Side-chain changes in a nanobody against ribosomal protein L29

A tyrosine on a helix near the amino terminus offers the only aromatic ring in this binding site on 50S ribosomal protein L29, from an unclassified member of candidate division NC10. The binder is a nanobody (VHH) of 119 residues. All structures and binding effects described here are computed, and none has been measured.

Target sequence: MAGIPGNPLGYARDIAEGNAPFTLLQLKMMTPEELKRVFANINIVLREVRTTAVVAHDIEGMRRRAHKLQRLNTALLLLGTHAKKLRIAL

Starting binder sequence: EVQLVESGGGVVQPGGSLRLSCAASGFTLSTQRMYWYRQAAGIERELIASITRDGRTGYVDSVKGRFTISRDNSENTMYLQMNSLRAEDTGLYYCAALVSSPDQFGFYWGQGTLVTVSS

Computed backbone of the complex, before any changes:
Amino acid sequence: MAGIPGNPLGYARDIAEGNAPFTLLQLKMMTPEELKRVFANINIVLREVRTTAVVAHDIEGMRRRAHKLQRLNTALLLLGTHAKKLRIAL
Amino acid sequence: EVQLVESGGGVVQPGGSLRLSCAASGFTLSTQRMYWYRQAAGIERELIASITRDGRTGYVDSVKGRFTISRDNSENTMYLQMNSLRAEDTGLYYCAALVSSPDQFGFYWGQGTLVTVSS
């Protein structure tokens, strides 16, 4: 257990991959600090995905990148709507 | 390292019961939000039960009254008691946790335990 590096971006990366749930249920159970944290982390991962080169003619790579972008942008929309309803500044 | 290990799955006839276990390591399970999900073949994982840090439970309609989530903090283990099982309950059952600490922020899954309800 000791000596394992932290994983602060793990949730956001899993959201991008479609491997973690990100729905209103999860958001309702988060504190304002957790909401701000997941917002920052999704934006970090979104930047990573946007700046990652995809080899020309790699159709599968292009599709995977597009799906990651879609999942991350959908998550930001849901998060923004939820935070606005609660009057939380992200 | 955060780790979740499910056990207790198996083959059971309709109307039967199973008790699933989820052993947690790398965090104290009573301080986190915990969940049970299931996944039938060709379908997305669906949330079926949750337990909050203060022990409040929630269930989706399809399992309400038949399934009971609980935990034993002394063993750092969560349970799912499944009664009156039906064919449509067949699938892989995953426990999950949203772990939040200063250097961890993640949604963690176990490997899944298979439940087959067949006549």

Residues are numbered sequentially along each chain, not by an antibody scheme. In the starting model, the binder's third variable loop, CDR3, lies against that tyrosine, Tyr11, and reaches target Asn7, Glu34 and Arg37. CDR1 meets target Met29, while framework residues touch target positions that include Pro21, Leu25 and Gln26. Each mutant is made from the current lead, the best design so far, and compared with it. The starting binder is the first lead.

Mutant 1. With L98Y, the predicted affinity of the binder for the target falls. Leu98 in CDR3 rests against target Tyr11 and Met30, a nonpolar setting suited to leucine. The mutant cannot be placed reliably on the target, so its contacts are unknown, but a larger, hydroxyl-bearing ring may crowd this space.

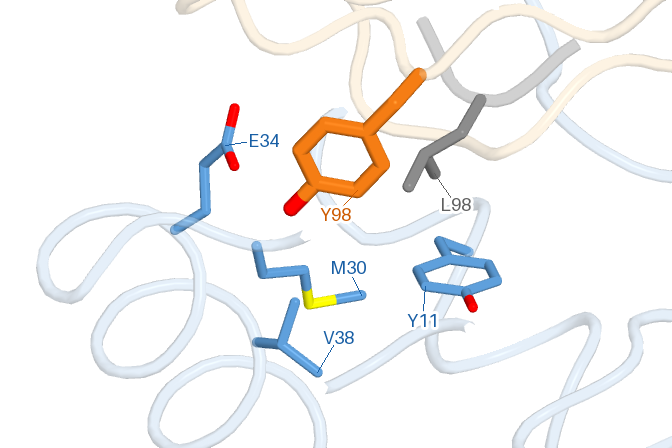
L98Y near target Tyr11 and Met30, with the old side chain in gray, the new one in orange and target residues in blue. Dashes in these pictures mark polar contacts in a single prediction; the discussion ignores those that don't recur across predictions.

Mutant 2. The Q104A mutant is assessed next, and its modelled binding is weaker than that of the current lead. Gln104 in CDR3 only grazes target Asn7 and Arg37, and the alanine version yields no dependable complex. Such slight contacts do not explain the loss.

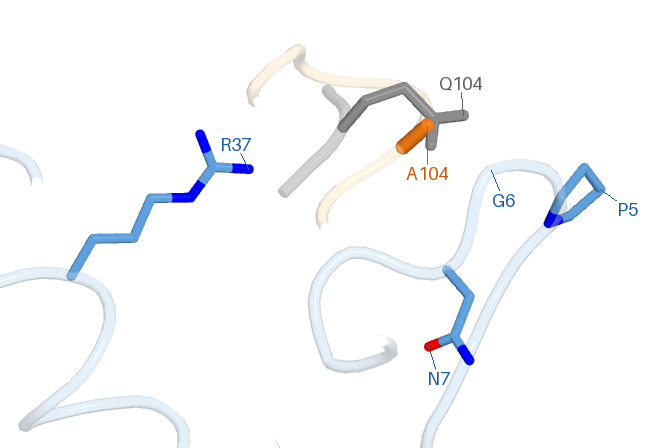
Q104A beside target Gly6, Asn7 and Arg37.

Mutant 3. A binder carrying G106D is predicted to bind more weakly than the current lead. Gly106 in CDR3 makes marginal contact with target Tyr11, and the mutant's position on the target is uncertain. The neighboring target stretch, Asn7 to Tyr11, has no positive side chain, so a carboxylate may lose water here with little in return.

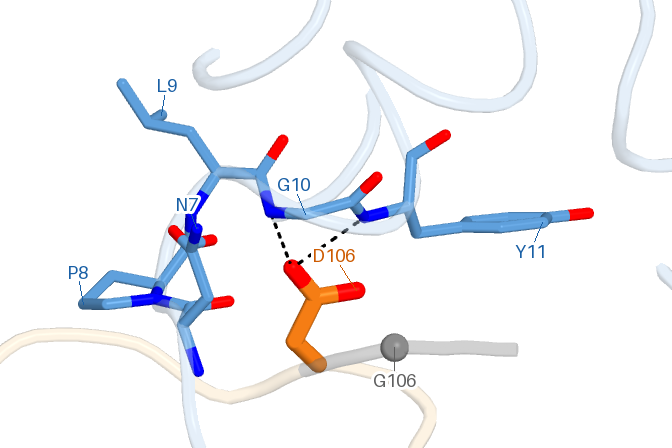
G106D alongside the target segment from Asn7 to Tyr11.

Mutant 4. The Q104G mutant is expected to lose affinity for the target. It removes the CDR3 side chain that brushes target Asn7 and Arg37, and gives no trustworthy binding geometry. Since alanine also falls short, glutamine may help shape the loop, although the contacts cannot establish this.

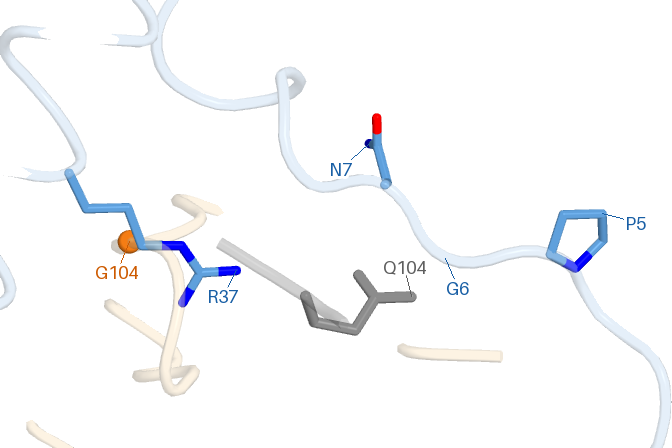
Q104G laid onto the current lead's pose, near target Asn7 and Arg37.

Mutant 5. Introduced into the current lead, F105D produces a computed loss in binding. Phe105 in CDR3 forms backbone-to-backbone hydrogen bonds with target Asn7 and Tyr11, and nestles among Pro8, Tyr11, Glu34, Arg37 and Val38. No clear complex emerges with aspartate, which probably leaves that space underfilled while bringing negative charge near target Glu34.

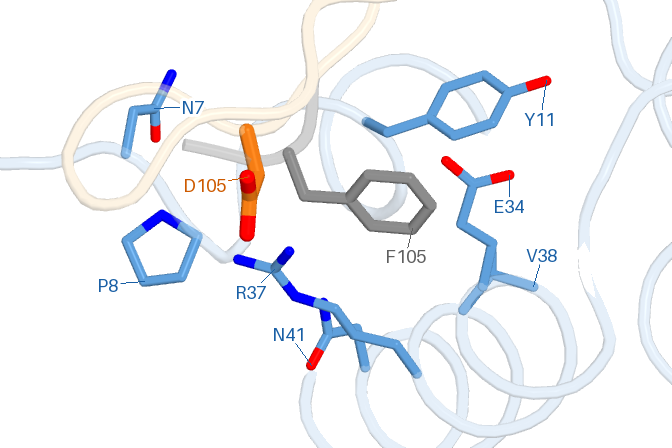
F105D superimposed on the current lead's pose, among target Pro8, Tyr11, Glu34, Arg37 and Val38.

Mutant 6. With F105Y, predicted affinity drops. Tyrosine retains the CDR3 ring that lies against target Pro8, Tyr11 and Val38, yet the mutant has no well-defined placement. The added hydroxyl may lack either room or a hydrogen-bonding partner, which suggests that aromatic character alone is not enough.

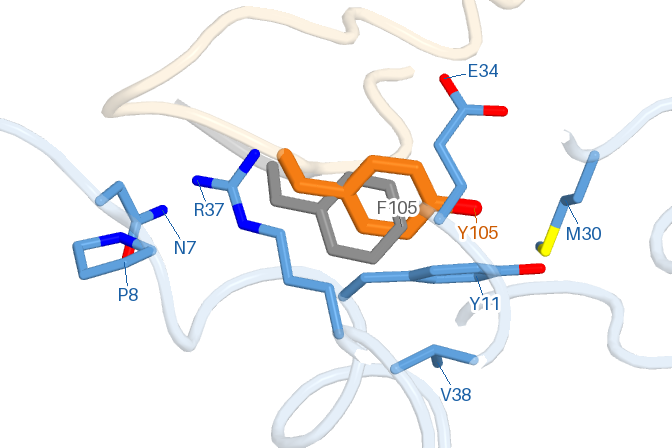
F105Y overlaid on the current lead's pose, with target Pro8, Tyr11, Met30 and Val38.

Mutant 7. For F107D, modelled binding is weaker than that of the current lead. Phe107 in CDR3 covers a nonpolar patch formed by target Tyr11, Ala20 and Pro21. The mutant's contacts cannot be assigned with confidence, but a short, charged side chain is presumably a poor match for that surface.

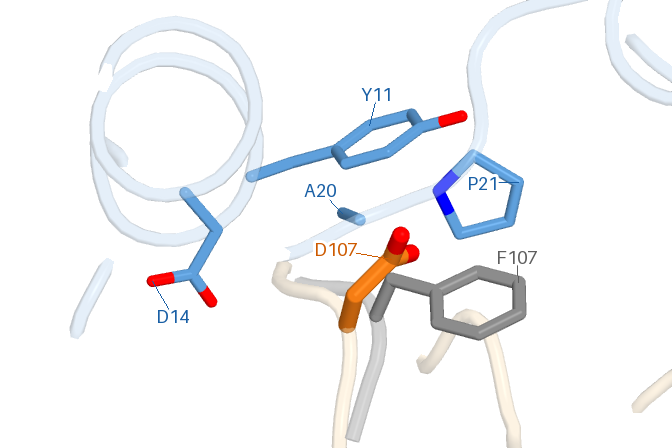
F107D laid onto the current lead's pose, near target Tyr11, Asp14, Ala20 and Pro21.

Mutant 8. The Y108L binder is predicted to bind about as strongly as the current lead. Tyr108 in CDR3 scarcely reaches target Asn7, and leucine makes no persistent contact. Elsewhere, binder Val2 and Leu47 gain contacts with target Met1 and Gln26, respectively, while binder Tyr35, Leu98 and Phe107 lose theirs with Met29, Tyr11 and Pro21. These shifts appear to cancel, and the change is not kept.

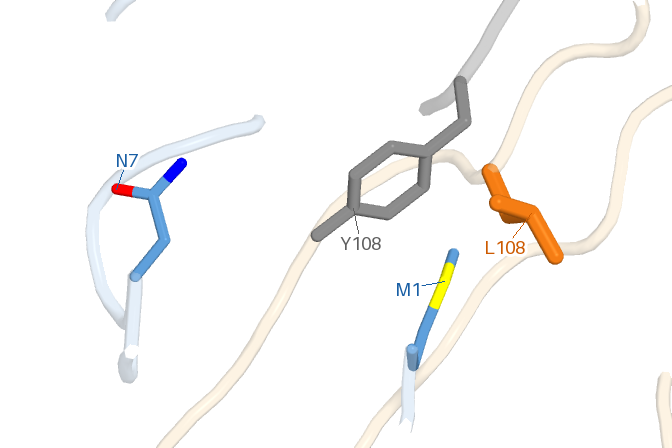
Y108L with target Met1 and Asn7.

Mutant 9. The R33K mutant is expected to lose affinity. Arg33 in CDR1 lies along target Met29, hydrogen-bonds to its backbone and forms a salt bridge with target Glu34. Lysine preserves the charge but gives no reliable complex. It may occupy much of the same space without reproducing the bonding of arginine's broad guanidinium group.

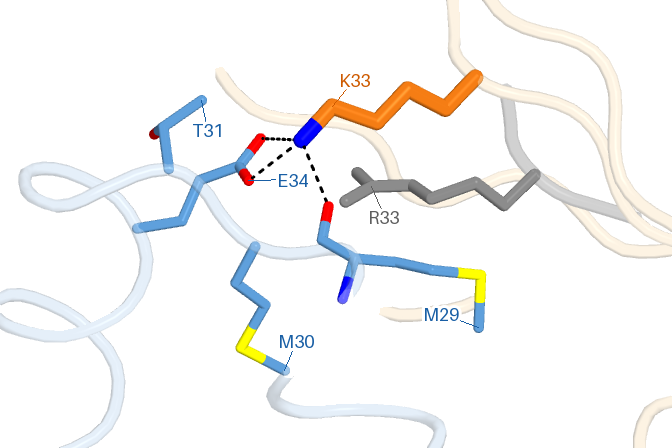
R33K facing target Met29 and Glu34.

Mutant 10. Placed in the current lead, F105L produces a predicted loss in binding. Leucine keeps this CDR3 position hydrophobic, but how the mutant sits on the target is unresolved. A branched side chain probably cannot replace the flat phenyl surface between target Pro8, Tyr11, Arg37 and Val38.

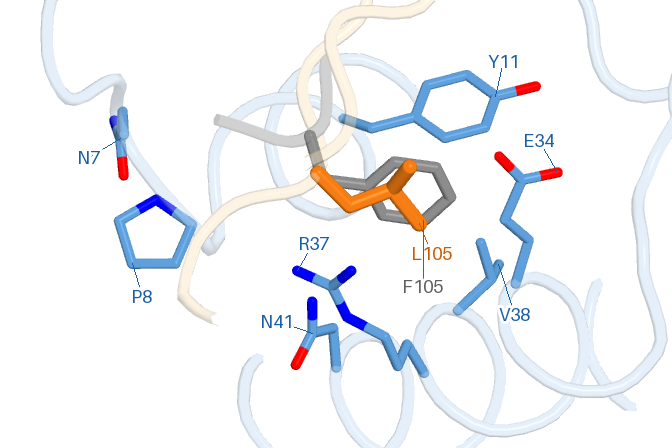
F105L among target Pro8, Tyr11, Arg37 and Val38.

Mutant 11. With R33P, predicted affinity rises sharply. Proline in CDR1 still touches target Met29 but gives up arginine's hydrogen bond and salt bridge. Its neighbors gain contacts: binder Tyr35 meets target Leu25, binder Thr52 meets Met29, and binder Arg53 takes over the hydrogen bond to the Met29 backbone. Unlike arginine or lysine, compact proline may leave room for CDR2 to engage, so a residue's own contacts can be a poor guide to its worth. This mutant becomes the current lead.

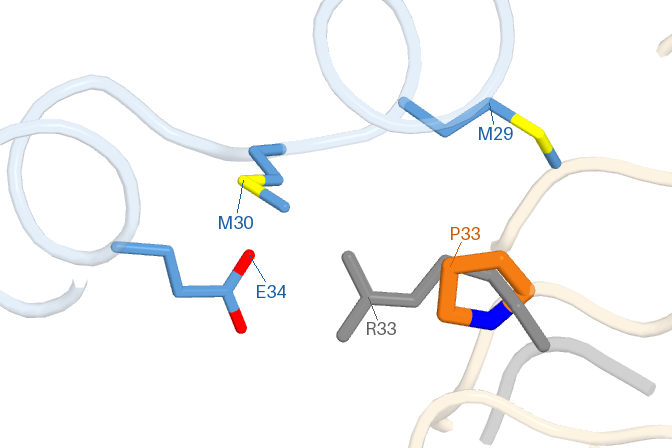
R33P beside target Met29, Met30 and Glu34.

Mutant 12. The T52N mutant, which also carries R33P, shows stronger modelled binding than the current lead. Both threonine and asparagine at this CDR2 position lie against target Met29. The planar amide may fit more closely, but the contacts do not reveal the cause. The current lead is now R33P+T52N.

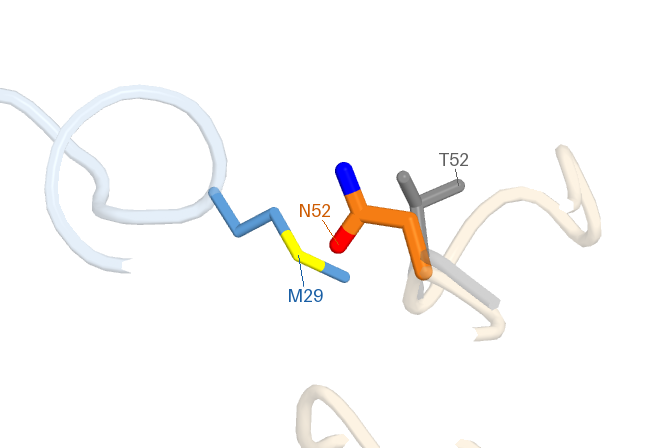
T52N next to target Met29.

Mutant 13. A binder with F107N is predicted to bind far more weakly than the current lead. Asparagine in CDR3 retains contact with target Tyr11 but no longer reaches Ala20 or Pro21. Binder Trp109 also leaves Pro21, binder Tyr35 leaves target Leu25, and binder Ser100 loses its hydrogen bond to target Glu34. New contacts, including a salt bridge from framework Glu44 to target Arg71, do not compensate. The phenyl ring seems to steady the interface beyond its own patch.

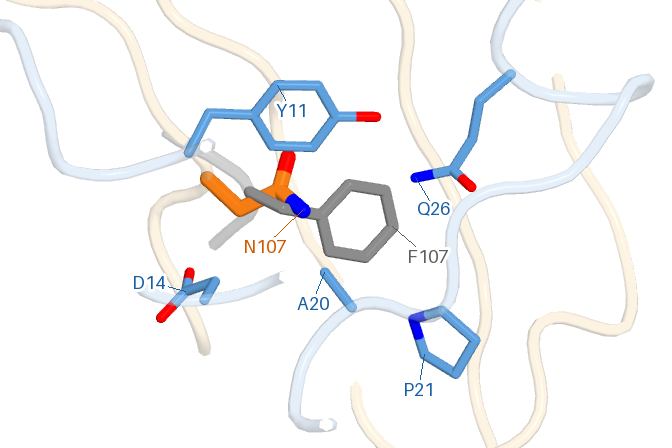
F107N near target Tyr11, Ala20 and Pro21.

Mutant 14. The F107M mutant is expected to suffer a large loss of affinity. Although nonpolar, methionine likewise touches target Tyr11 and misses Ala20 and Pro21. Binder Tyr35 parts from target Leu25 and Met29, and binder Asp103 from target Gly6. Together with aspartate and asparagine, this result suggests that spanning the patch takes the breadth and rigidity of a ring.

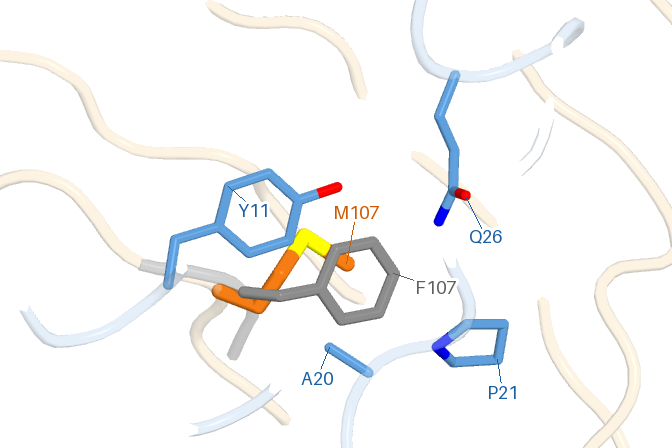
F107M with target Tyr11, Ala20, Pro21 and Gln26.

Mutant 15. Introduced into the current lead, G106V produces a computed gain in binding. Where glycine only skims target Tyr11, valine settles against target Asn7. It adds contact surface without the charge of aspartate, and its branched side chain may also stiffen CDR3 between Phe105 and Phe107. The current lead becomes R33P+T52N+G106V.

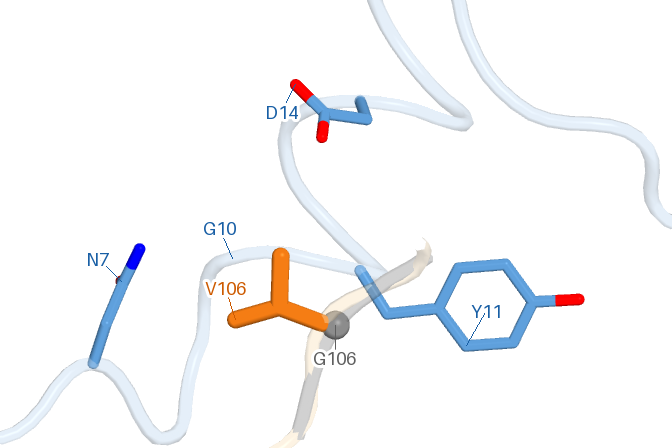
G106V beside target Asn7, Gly10 and Tyr11.

Mutant 16. With R53N, predicted affinity falls steeply. In the current lead, Arg53 in CDR2 hydrogen-bonds to the backbone of target Met29 and pairs with the charge of target Glu34. Shorter, neutral asparagine holds no lasting contact, and binder Tyr35 loses its packing against target Leu25 and Met29. Arginine's reach and charge probably secure this side of the interface.

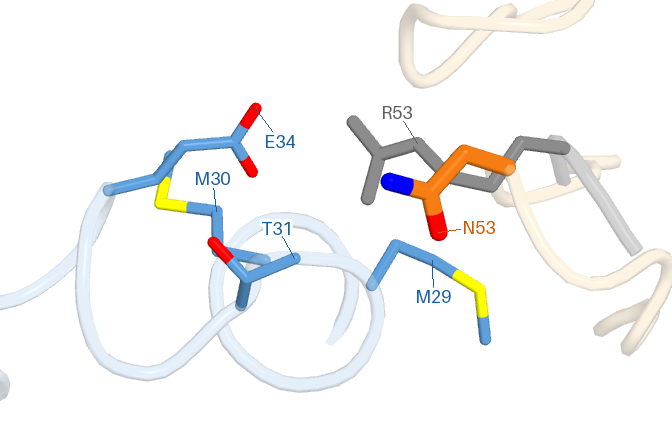
R53N near target Met29 and Glu34.

Mutant 17. For F105V, modelled binding is much weaker than that of the current lead. Valine touches target Glu34 and Arg37, but the packing against Pro8, Tyr11 and Val38 disappears, along with the backbone hydrogen bonds to Asn7 and Tyr11. The binder shifts: its Gln104 and Trp109 pick up target Pro8 and Ala20, while its Asp103, Phe107 and Tyr35 lose their links to Asn7, Ala20 and Leu25, respectively. The phenyl ring apparently holds the CDR3 backbone in register.

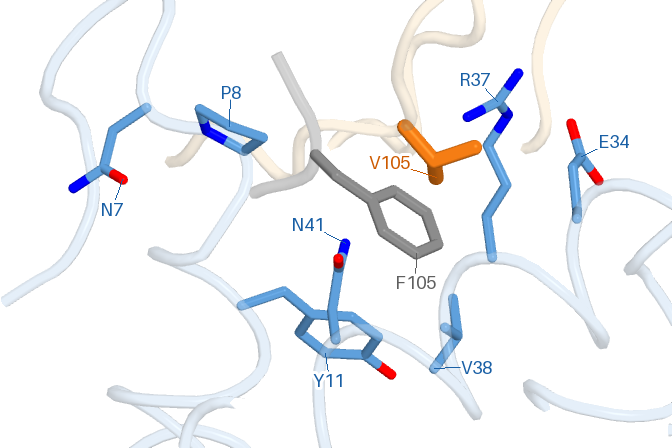
F105V among target Asn7, Pro8, Tyr11, Glu34 and Arg37.

Mutant 18. The P33N binder is predicted to bind more weakly than the current lead. Asparagine in CDR1 stays against target Met29 and adds a hydrogen bond to its backbone. However, binder Arg53 loses its own bond to that backbone, and binder Leu98 loses contact with target Met30. A donor at position 33 may compete with Arg53, as the original arginine perhaps does too. Proline is retained.

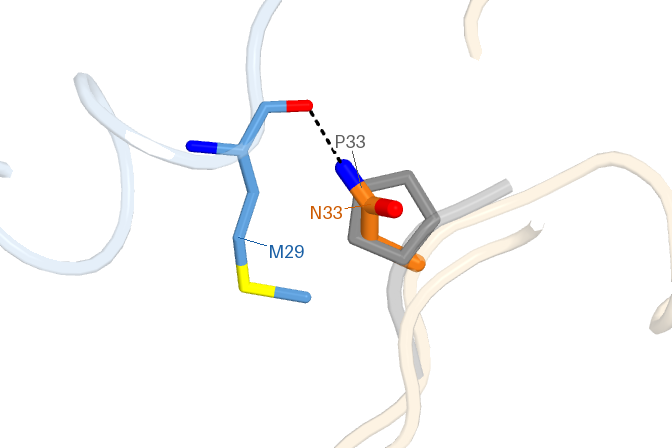
P33N next to target Met29.

The best design of the series is R33P+T52N+G106V. Its predicted binding is far stronger than that of the starting binder, and its interface is modelled with confidence.

Final binder sequence: EVQLVESGGGVVQPGGSLRLSCAASGFTLSTQPMYWYRQAAGIERELIASINRDGRTGYVDSVKGRFTISRDNSENTMYLQMNSLRAEDTGLYYCAALVSSPDQFVFYWGQGTLVTVSS

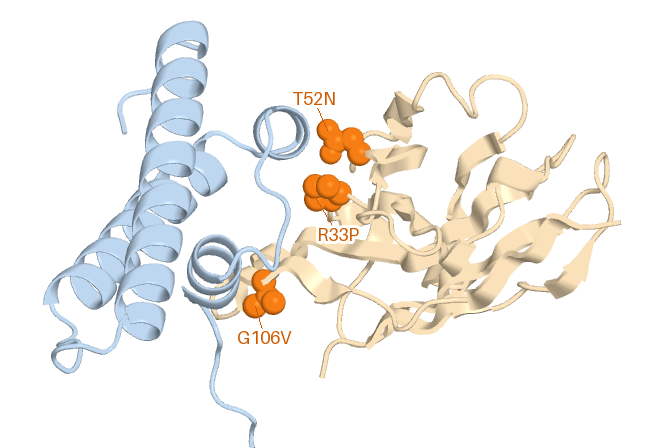
The whole final complex, with the target in pale blue, the binder in pale orange and the side chains from R33P+T52N+G106V as orange spheres.

Against this target, the predictions favor a CDR3 that sets Phe105 and Phe107 against target Tyr11, the first also reaching Pro8 and Val38 and the second Ala20 and Pro21. No tested replacement matches either ring. Binder Leu98 and Val106 add nonpolar packing, while the loop's backbone hydrogen-bonds to target Asn7, Tyr11 and Arg37. Around target Met29, the models prefer compact Pro33 and Asn52 on the binder, with the long, positive Arg53 reaching the Met29 backbone and target Glu34. Binder position 108 accepts tyrosine or leucine.

The predictions disfavor smaller or more polar side chains at binder positions 105 and 107, tyrosine's bulk at 98, negative charge at 106, shortening of Gln104 or Arg53, and hydrogen-bond donors at 33 that might compete with Arg53.